# Side-chain swaps in a minibinder against phosphoserine phosphatase

The target was phosphoserine phosphatase from an Acidimicrobiia bacterium.

Target sequence: MNKTSQRKRIPIDLAIFDMDGVIFSGDNFWLELHGEYGTTDQGVALAERLMERDYGRLASLVAGRLWKGRPSEPFERLVSQRSYEPDVKRLFAWLNEVGIRTAVVSSGPEQLALRAKRDLGIDEIRANLVKVTDGTITGHTVINVPDSEKVRVGLELIEMFGTTAERTMFVGDSDSDAALVALVGLGVAYAADSPSLLAVADVVLDSGQLADLADLVVGPSSLREADLSIDPRPI

Starting binder sequence: MKLYRVKDKNGKEFYAFVFNGGEVVPLDLSKPFFKRAFNKFIKLMPDFPSKKMSKEEVKKLVKKVAKDFDPDSLVEVKVD

Predicted starting complex, target first:
């Protein structure tokens, strides 16, 4: 992507990112963990029934029936060893420098989101917890981001940061991101092949192009009061 | 997903997209930004086919995100 001073940059107060395939390279984290525990077929079958209908029950059955009592080492290893997508560290350093607030919204593990928060200086994370105690998966979960509710979580973050959907960027890569991409002032499809997501994205980036976002946005120093009037929140 | 036209307590109209999982996106089409979002959600509708929901279920969902929503104003908008 070319840097050009002629392009109209979008004023952004808040940048929200999906985690798997956007911040971190690799496949869906829970699917990889199923592979480590040998629970892939059972996990896929449960997800086909429950992912959209009842994410909390899906999580409870996976963590409580399939993974409870197992050593947590494979989980901890996947969290610690997952690689960042190219240029993600440089992008976040820039976002923080120009005063754009940052958040993660992911149905993936809170432990991985916390790693990203520490490494990248992310302001807020919303992700799901599979609890580990004394080296063991306990079976307990905390679900902050059901896969089908990313818009609600995104709107909560927009309110928390005192901004608007128009002044928010969201970067996603899958069908579950399409609604939030459609809602925000800058919707980005990153390394995506989802027809639904591609149909509504304002910007489409290939893998390795995350740093190009710095050419498309401008931080809060360009704030104009008239631009603050738009808010998708309830009346 | 399904599309509804609703009013707030002051009689101002807005639109609400309601997804099968219960998520609601309210949009005020008097603003150009929300017209843009509305058009994008229309593009998404074929990819998110709707399940049957009762009028009362829809009212409860909309009320969660639009406190000033008048429940008697709810009208489904067919997009064909």
């Amino acid at each position: 992507m070319n840097k050009t001073s002629q392009r109209k940059r979008i004023p952004i107060d808040l940048a929200i990112f999906d985690m798997d395939g956007v911040i971190f390279s690799g496949d869906n984290f829970w699917l990889e963990l199923h592979g480590e525990y040998g629970t892939t077929d059972q996990g896929v079958a449960l997800a086909e029934r429950l992912m959209e209908r009842d994410y909390g029950r899906l999580a409870s059955l996976v963590a409580g029936r399939l993974w409870k009592g197992r050593p947590s080492e494979p989980f901890e290893r996947l969290v610690s060893q997952r690689s960042y997508e190219p240029d993600v560290k440089r992008l976040f350093a820039w976002l923080n420098e120009v005063g754009i607030r940052t958040a993660v919204v992911s149905s993936g593990p809170e432990q991985l989101a916390l790693r990203a928060k520490r490494d990248l200086g992310i302001d807020e994370i919303r992700a799901n917890l599979v609890k580990v105690t004394d080296g063991t998966i306990t079976g307990h979960t905390v679900i902050n981001v059901p896969d089908s509710e990313k818009v609600r979580v995104g709107l909560e973050l927009i309110e928390m940061f005192g901004t608007t959907a128009e002044r928010t960027m969201f970067v996603g890569d899958s069908d579950s991101d399409a609604a939030l991409v459609a809602l925000v002032g800058l919707g980005v499809a990153y390394a995506a092949d989802s027809p639904s997501l591609l149909a509504v994205a304002d910007v489409v980036l290939d893998s390795g192009q995350l740093a190009d976002l710095a050419d498309l946005v401008v931080g809060p120093s360009s704030l104009r009061e008239a631009d603050l009037s738009i808010d998708p929140r309830p009346i | 997903m399904k599309l509804y036209r609703v009013k707030d307590k002051n009689g101002k109209e807005f639109y609400a997209f309601v997804f099968n999982g219960g998520e609601v996106v309210p949009l005020d089409l008097s603003k150009p930004f929300f017209k843009r979002a509305f058009n994008k959600f229309i593009k998404l509708m074929p990819d998110f086919p709707s399940k049957k929901m009762s009028k009362e279920e829809v009212k409860k969902l909309v009320k969660k995100v639009a406190k000033d929503f008048d429940p008697d104003s709810l009208v489904e908008v067919k997009v064909d």

All structures and outcomes described here are model predictions, not experimental results.

## The binder's third strand and first helix

Design 1 introduced Phe14Ile and Glu23Asn into the starting binder and was predicted to bind better. Position 14 made no lasting target contact with either side chain. On the third strand, Asn23 stayed against target Glu149 and Val151, trading hydrogen bonds with the backbone of Val151 and Arg152 for bonding to that of Ser148. A short, neutral amide may suit this exposed backbone better than an acid beside Glu149, although the swaps were not tested separately. This design became the reference.

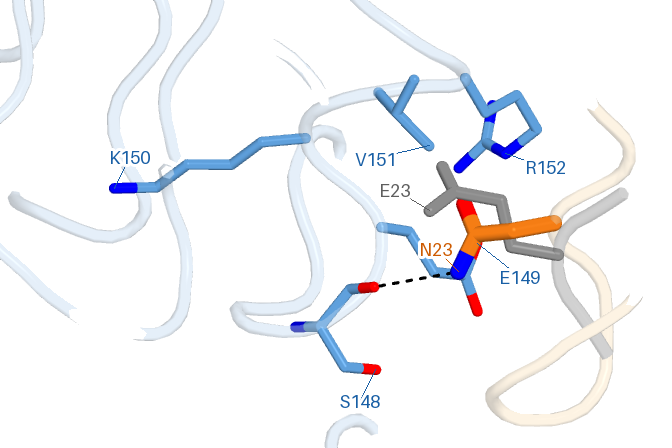
Glu23Asn near target Ser148 to Arg152, with the old side chain in gray, the new one in orange and target residues in blue. Here and below, any dashes link polar atoms that lie close in one sampled model; only those that persist from model to model count as bonds in the text.

Design 2, with Phe41Trp and Leu44Met in the first helix, had a much weaker modelled interaction than the reference. Trp41 hydrogen-bonded to the backbone of target Ala179 but left Ala182, while Met44 exchanged target Ser196 for Ala179. Binder Asp47 also lost its bond to Ser196. The bulky indole may have fitted this alanine-rich helix surface poorly.

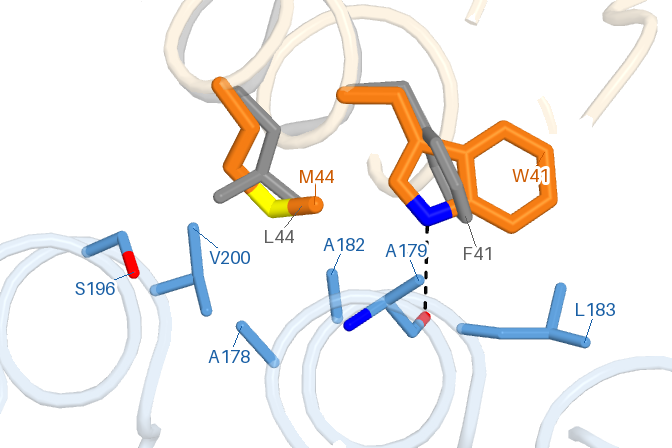
Leu44Met and Phe41Trp with target Ala178, Ala179, Ala182, Leu183, Ser196 and Val200.

In design 3, Phe33His, Phe34Glu, Phe41Leu and Phe48Gln together were predicted to strengthen binding. His33 kept most of the phenylalanine's contacts and added hydrogen bonds to the backbone of target Leu183 and Val184. Glu34 had no steady partner, Leu41 rested on target Ala182 alone, and loop residue Gln48 bonded to target Ser196. The binder moved somewhat, allowing its Gly21 and Asn23 backbones to bond with target Ser148. The added polar contacts plausibly helped, but no single swap could be credited. All four were carried into the new reference.

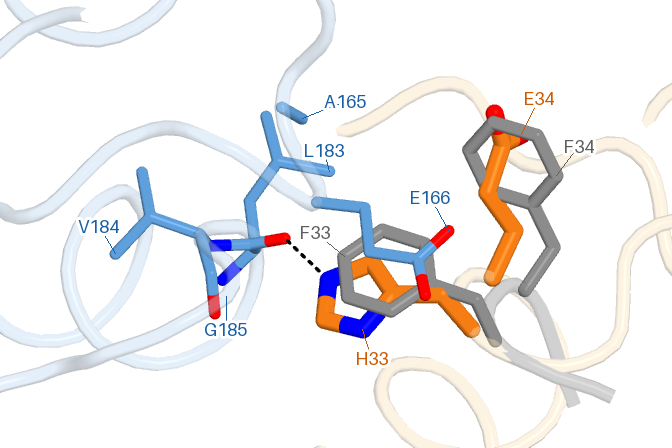
Phe33His and Phe34Glu near target Ala165, Glu166 and Leu183 to Gly185.

Design 4 combined Asn23Leu, Pro26Trp, Leu27Ser and Leu41Glu, and predicted binding became far weaker. The model could not place the binder reliably, so only the old contacts offered clues. Leucine could not reproduce the side-chain bonds from Asn23 to the backbone of target Lys150 and Val151. Pro26 had met target Leu155, Leu27 had grazed Leu183, and Glu41 put a charge where leucine had covered Ala182.

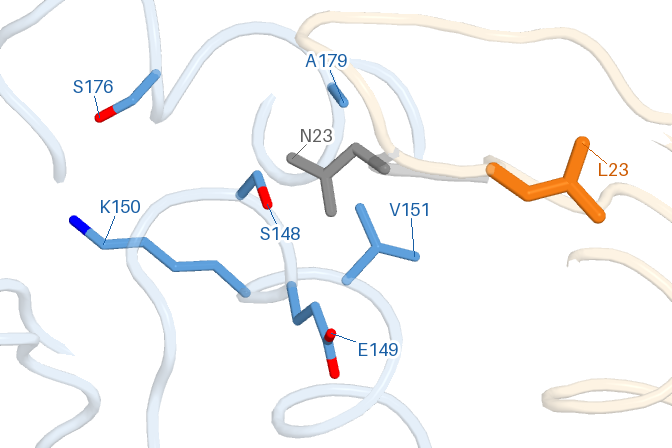
Asn23Leu laid onto the earlier design's pose, beside target Ser148 to Val151, Ser176 and Ala179.

## The loop leading into the third strand

Asn20His and Asn23Arg, in design 5, were predicted to weaken binding sharply. Position 20 only brushed target Glu52, before and after. Arg23 lost the asparagine's hydrogen bonds and lay loosely near target Ser148, Asp175, Ser176 and Ala179, while binder Gly21 let go of Ser148. Arginine was probably too long to bond where asparagine had.

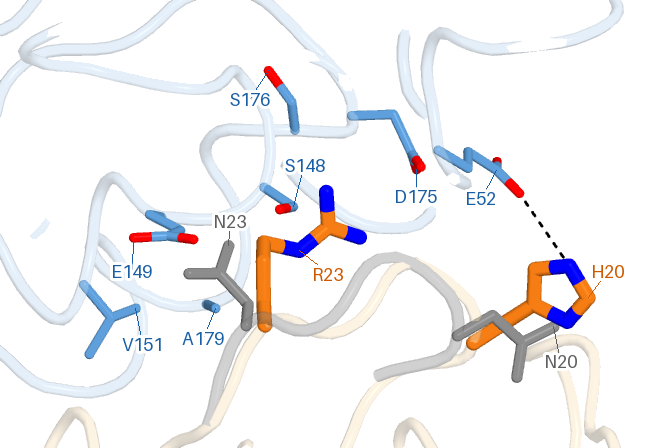
Asn23Arg and Asn20His with target Glu52, Ser148, Glu149, Val151, Asp175, Ser176 and Ala179.

With Glu13Ile and Gly21Asp, design 6 was predicted to bind about as well as the reference, which was retained. Position 13 remained out of contact. Asp21 met target Glu52 instead of bonding to Ser148, and binder Gln48 lost its bond to target Ser196. A new bond from binder Asn23 to the backbone of target Asp147 may have compensated.

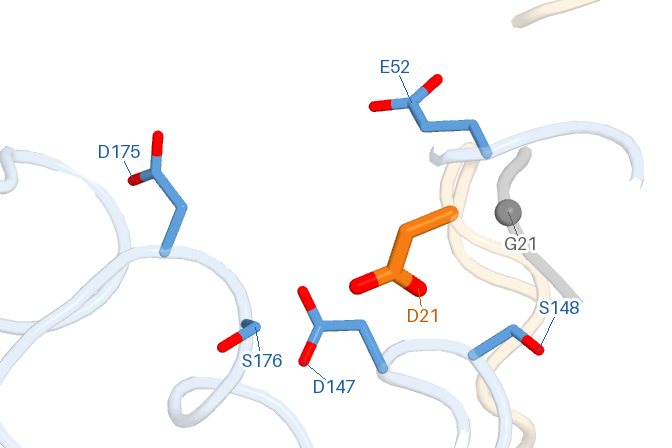
Gly21Asp among target Glu52, Asp147, Ser148, Asp175 and Ser176.

The modelled interaction got much weaker with Val24Ser and Leu27Ile in design 7. The original strand residues had only skimmed target Val151 and Leu183, respectively, and their replacements made no lasting contact. Yet the binder slid, breaking the bonds from its Gly21 and Asn23 to target Ser148. Such slight direct contacts did not explain the loss; these residues may help hold the strand in position.

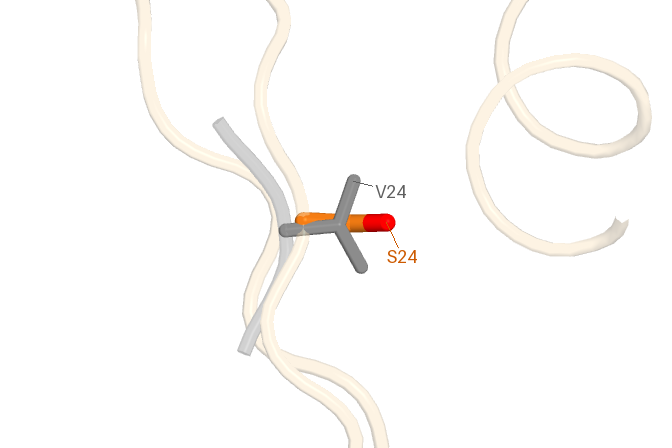
Val24Ser with the old binder laid onto the new pose and no target residue close enough to be drawn.

## The helix face and the neighbouring strand

Design 8 carried Gly21Asp, His33Asn, Leu44Tyr and Gln48His and was predicted to bind worse. Asn33 retained contact with target Glu166 but lost the backbone bonds to Leu183 and Val184. Tyr44 additionally reached target Ala199, and His48 touched Ser196 without bonding to it. Asp21 again gave up the Ser148 bond, but because this had been tolerated in design 6, the other swaps were likelier causes.

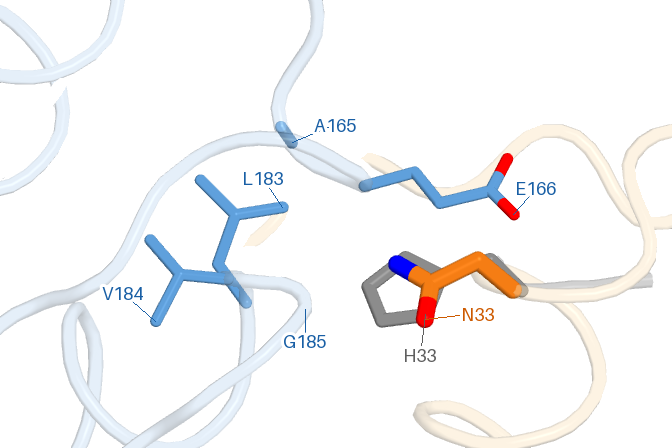
His33Asn beside target Ala165, Glu166 and Leu183 to Gly185.

For design 9, Val25Lys and Arg36Tyr brought a large predicted loss of binding. Val25 had covered target Ala179 and Leu183, and Arg36 had formed a salt bridge with target Asp202. The binder adopted a different orientation, with Lys25 at Ala182 and Asp202, and Tyr36 only loosely near target Glu52, Asp175 and Ser196. Pairing Asp202 from another position apparently could not replace the original arrangement.

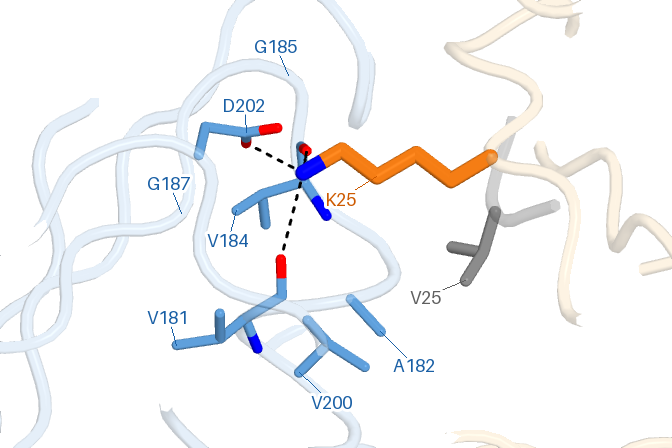
Val25Lys with the old binder laid onto the new pose, near target Val181, Ala182, Val184, Gly185, Val200 and Asp202.

Ile14Leu and Gly21Asp left the modelled interaction essentially unchanged in design 10, and the reference stayed. Position 14 still had no steady partner. As in design 6, position 21 lost its bond to target Ser148 while binder Asn23 gained one to the backbone of target Asp147, suggesting a roughly even exchange.

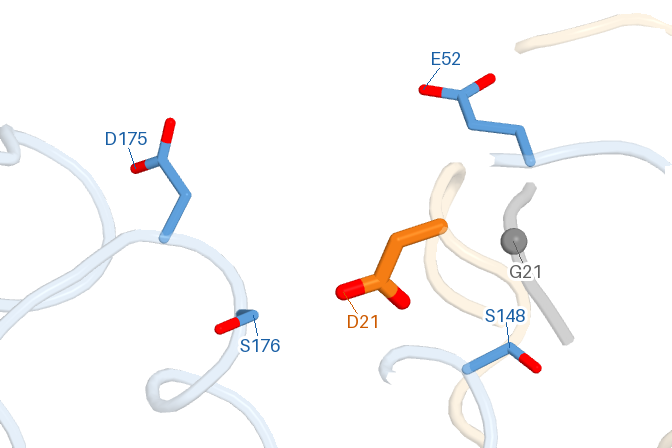
Gly21Asp with target Glu52, Ser148, Asp175 and Ser176.

Design 11 paired Val25Ala with Arg36Tyr and was predicted to bind far worse. Ala25 left target Ala179 and Leu183 for Val151. Tyr36, unable to form the salt bridge, lay against target Ala165, Glu166 and Gly185. The binder shifted and lost hydrogen bonds to target Ser148 and Lys150. Designs 9 and 11 both changed Val25 and Arg36, so their contributions could not be separated.

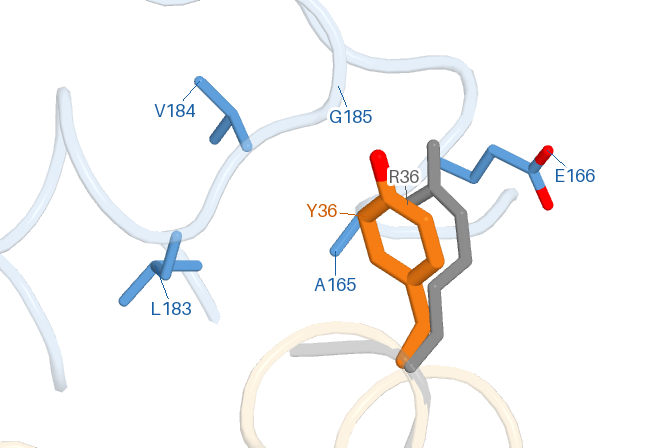
Arg36Tyr with the old binder laid onto the new pose, beside target Ala165, Glu166 and Leu183 to Gly185.

## The contacts with target Ser148 to Leu155, Val184 and Asp202

In design 12, Asn23Ser, Val25Met, Met45Phe and Lys64Glu were predicted to weaken binding. As the binder moved, Ser23 touched target Arg152 but made none of the asparagine's bonds, perhaps being too short. Met25 kept target Leu183 and exchanged Ala179 for Leu155, while position 45 stayed out of contact. In the second helix, charge reversal at position 64 removed the salt bridge to target Glu149.

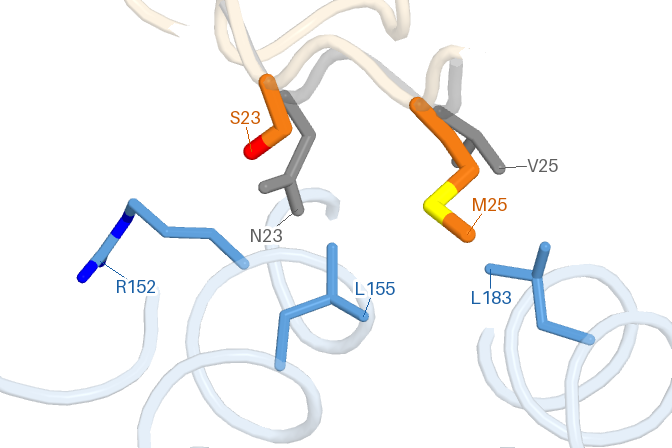
Asn23Ser and Val25Met with the old binder laid onto the new pose, near target Arg152, Leu155 and Leu183.

Design 13, bearing Asn23Ser, His33Glu, Lys40Ala and Val65Leu, had a far weaker modelled interaction. No dependable binding arrangement emerged. Lys40 had lain across target Ala182 and Val200, bonded to the Val200 backbone and paired with Asp202, roles that alanine is too small to fill. Glu33 put an acid where histidine had met target Glu166, and Val65 had contacted target Arg152 and Leu155. Ser23 had accompanied a milder loss in design 12, so the other swaps probably contributed.

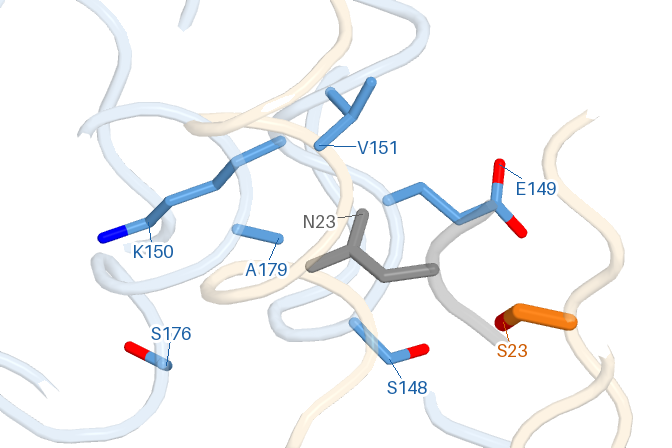
Asn23Ser laid onto the earlier design's pose, beside target Ser148 to Val151, Ser176 and Ala179.

Lys40Leu and Leu44Tyr, in design 14, were predicted to weaken binding greatly. Leu40 still touched target Val200 but lost the backbone bond, the Ala182 contact and the salt bridge with Asp202. Tyr44 left target Ser196 and Val200 for Ala199. Tyr44 had also appeared in the smaller loss of design 8, which pointed tentatively to the missing lysine amine.

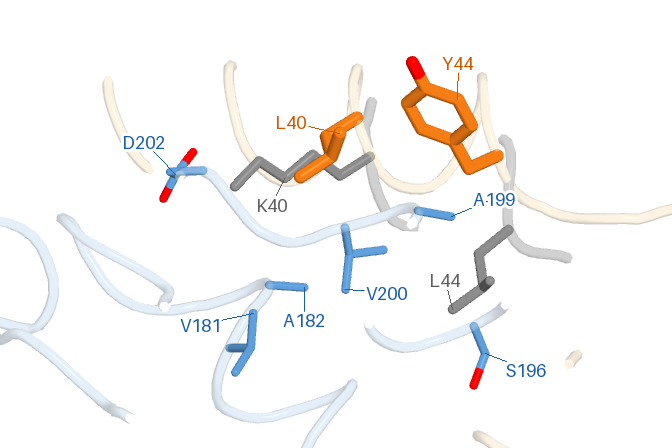
Lys40Leu and Leu44Tyr with target Val181, Ala182, Ser196, Ala199, Val200 and Asp202.

Design 15 contained Ile14Leu, Gly21Asp, His33Leu and Val75Glu and was predicted to bind much worse. The first two swaps had been neutral together in design 10, and position 75 made no lasting target contact. Leu33 kept only target Glu166, losing the backbone bonds to Leu183 and Val184, and binder Leu44 and Gln48 lost contacts too. His33Leu was the likeliest cause, although an indirect effect of Glu75 remained possible.

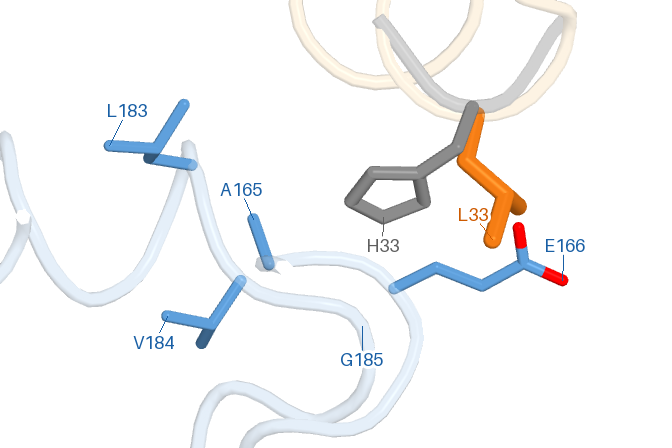
His33Leu near target Ala165, Glu166 and Leu183 to Gly185.

With Phe19Trp, Asn23Phe, His33Arg and Gln48Asn, the modelled interaction of design 16 weakened markedly. The binder was displaced, and Trp19, on the second strand, only grazed target Val151 and the Ala179 that Phe19 had covered. Phe23 lay against target Val151 and Arg152 without hydrogen bonds, Arg33 kept only target Glu166, and the shorter Asn48 no longer reached target Ser196. Losing polar anchors at several sites probably outweighed the new nonpolar contacts of binder Ala37 and Leu41.

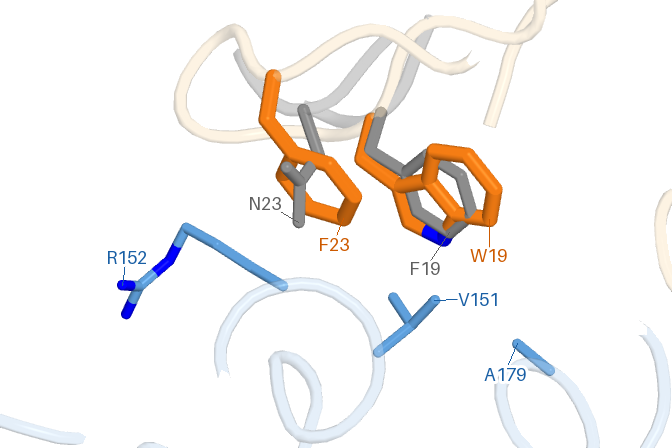
Asn23Phe and Phe19Trp with the old binder laid onto the new pose, near target Val151, Arg152 and Ala179.

Design 17, combining Asn23Ser and His33Trp, was predicted to bind worse. The binder again shifted, leaving Ser23 against target Arg152. Trp33 contacted target Glu166 and Gly185 but made no backbone bonds to Leu183 or Val184. A ring nitrogen alone therefore seemed insufficient to reproduce the bonding of histidine.

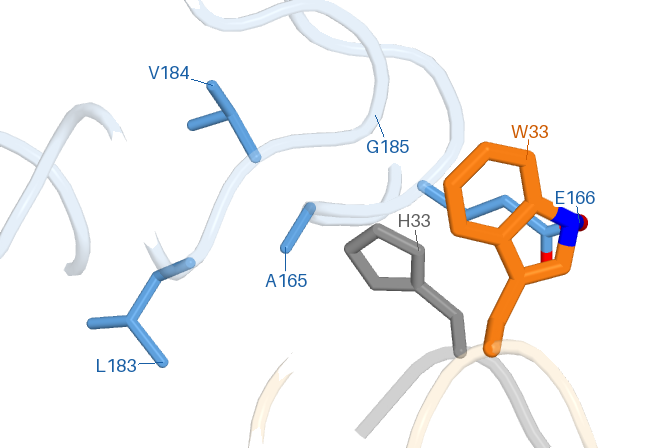
His33Trp beside target Ala165, Glu166 and Leu183 to Gly185.

Gly21Ser and Lys40His gave design 18 a much weaker modelled interaction. The binder docked differently, with Ser21 bonding to target Glu149 instead of Ser148, and His40 lying on target Ala178 and Ala179, away from Val200 and Asp202. Since position 21 had tolerated aspartate, the loss of lysine's reach and charge was the more plausible cause.

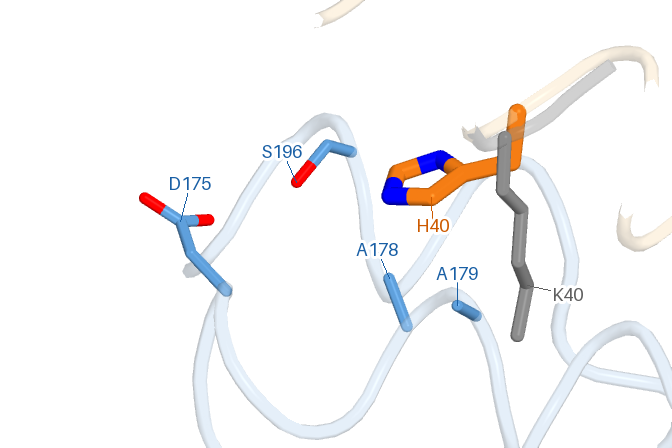
Lys40His with the old binder laid onto the new pose, near target Asp175, Ala178, Ala179 and Ser196.

## The interface as a whole

Design 3 was the best overall, with a confidently modelled interface and stronger predicted binding than the starting binder. It carried Phe14Ile, Glu23Asn, Phe33His, Phe34Glu, Phe41Leu and Phe48Gln.

Final binder sequence: MKLYRVKDKNGKEIYAFVFNGGNVVPLDLSKPHEKRAFNKLIKLMPDQPSKKMSKEEVKKLVKKVAKDFDPDSLVEVKVD

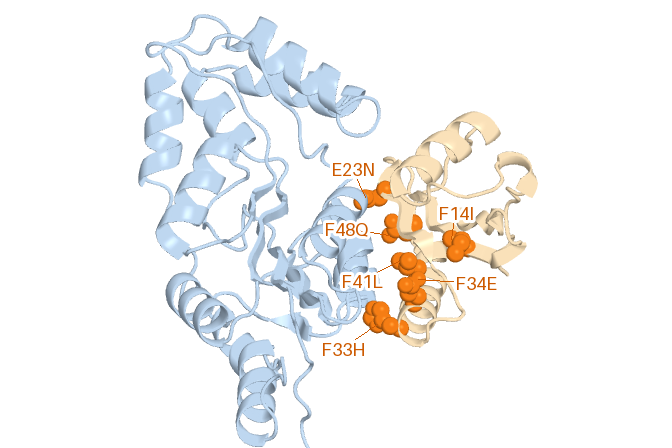
The whole final complex, with the target in pale blue, the binder in pale orange and side chains that differ from the start as orange spheres.

The predictions favored polar anchors around a compact nonpolar centre, although swaps were always tested in combination. At binder position 23, they favored a short amide that bonds to the target backbone between Ser148 and Val151. At position 33, they favored histidine, which bonded to the backbone of target Leu183 and Val184. Long, positive side chains at 36 and 40 paired with target Asp202, with Lys40 also bonding to the Val200 backbone. Binder Gln48 and Lys64 added bonds to target Ser196 and Glu149, respectively.

Between these anchors, the favored design placed Phe19, Val25, Leu41 and Leu44 over target Ala179, Ala182, Leu183 and Val200, with Pro26 and Val65 against target Leu155. Positions 13 and 14 tolerated the swaps tried, and position 21 accepted aspartate without predicted gain. The predictions argued against designs that replaced Asn23 or His33, removed the charge at 36 or 40, or put bulkier or charged side chains into the nonpolar centre. They also cautioned against altering Val24 and Leu27 together, despite their slight contact with the target.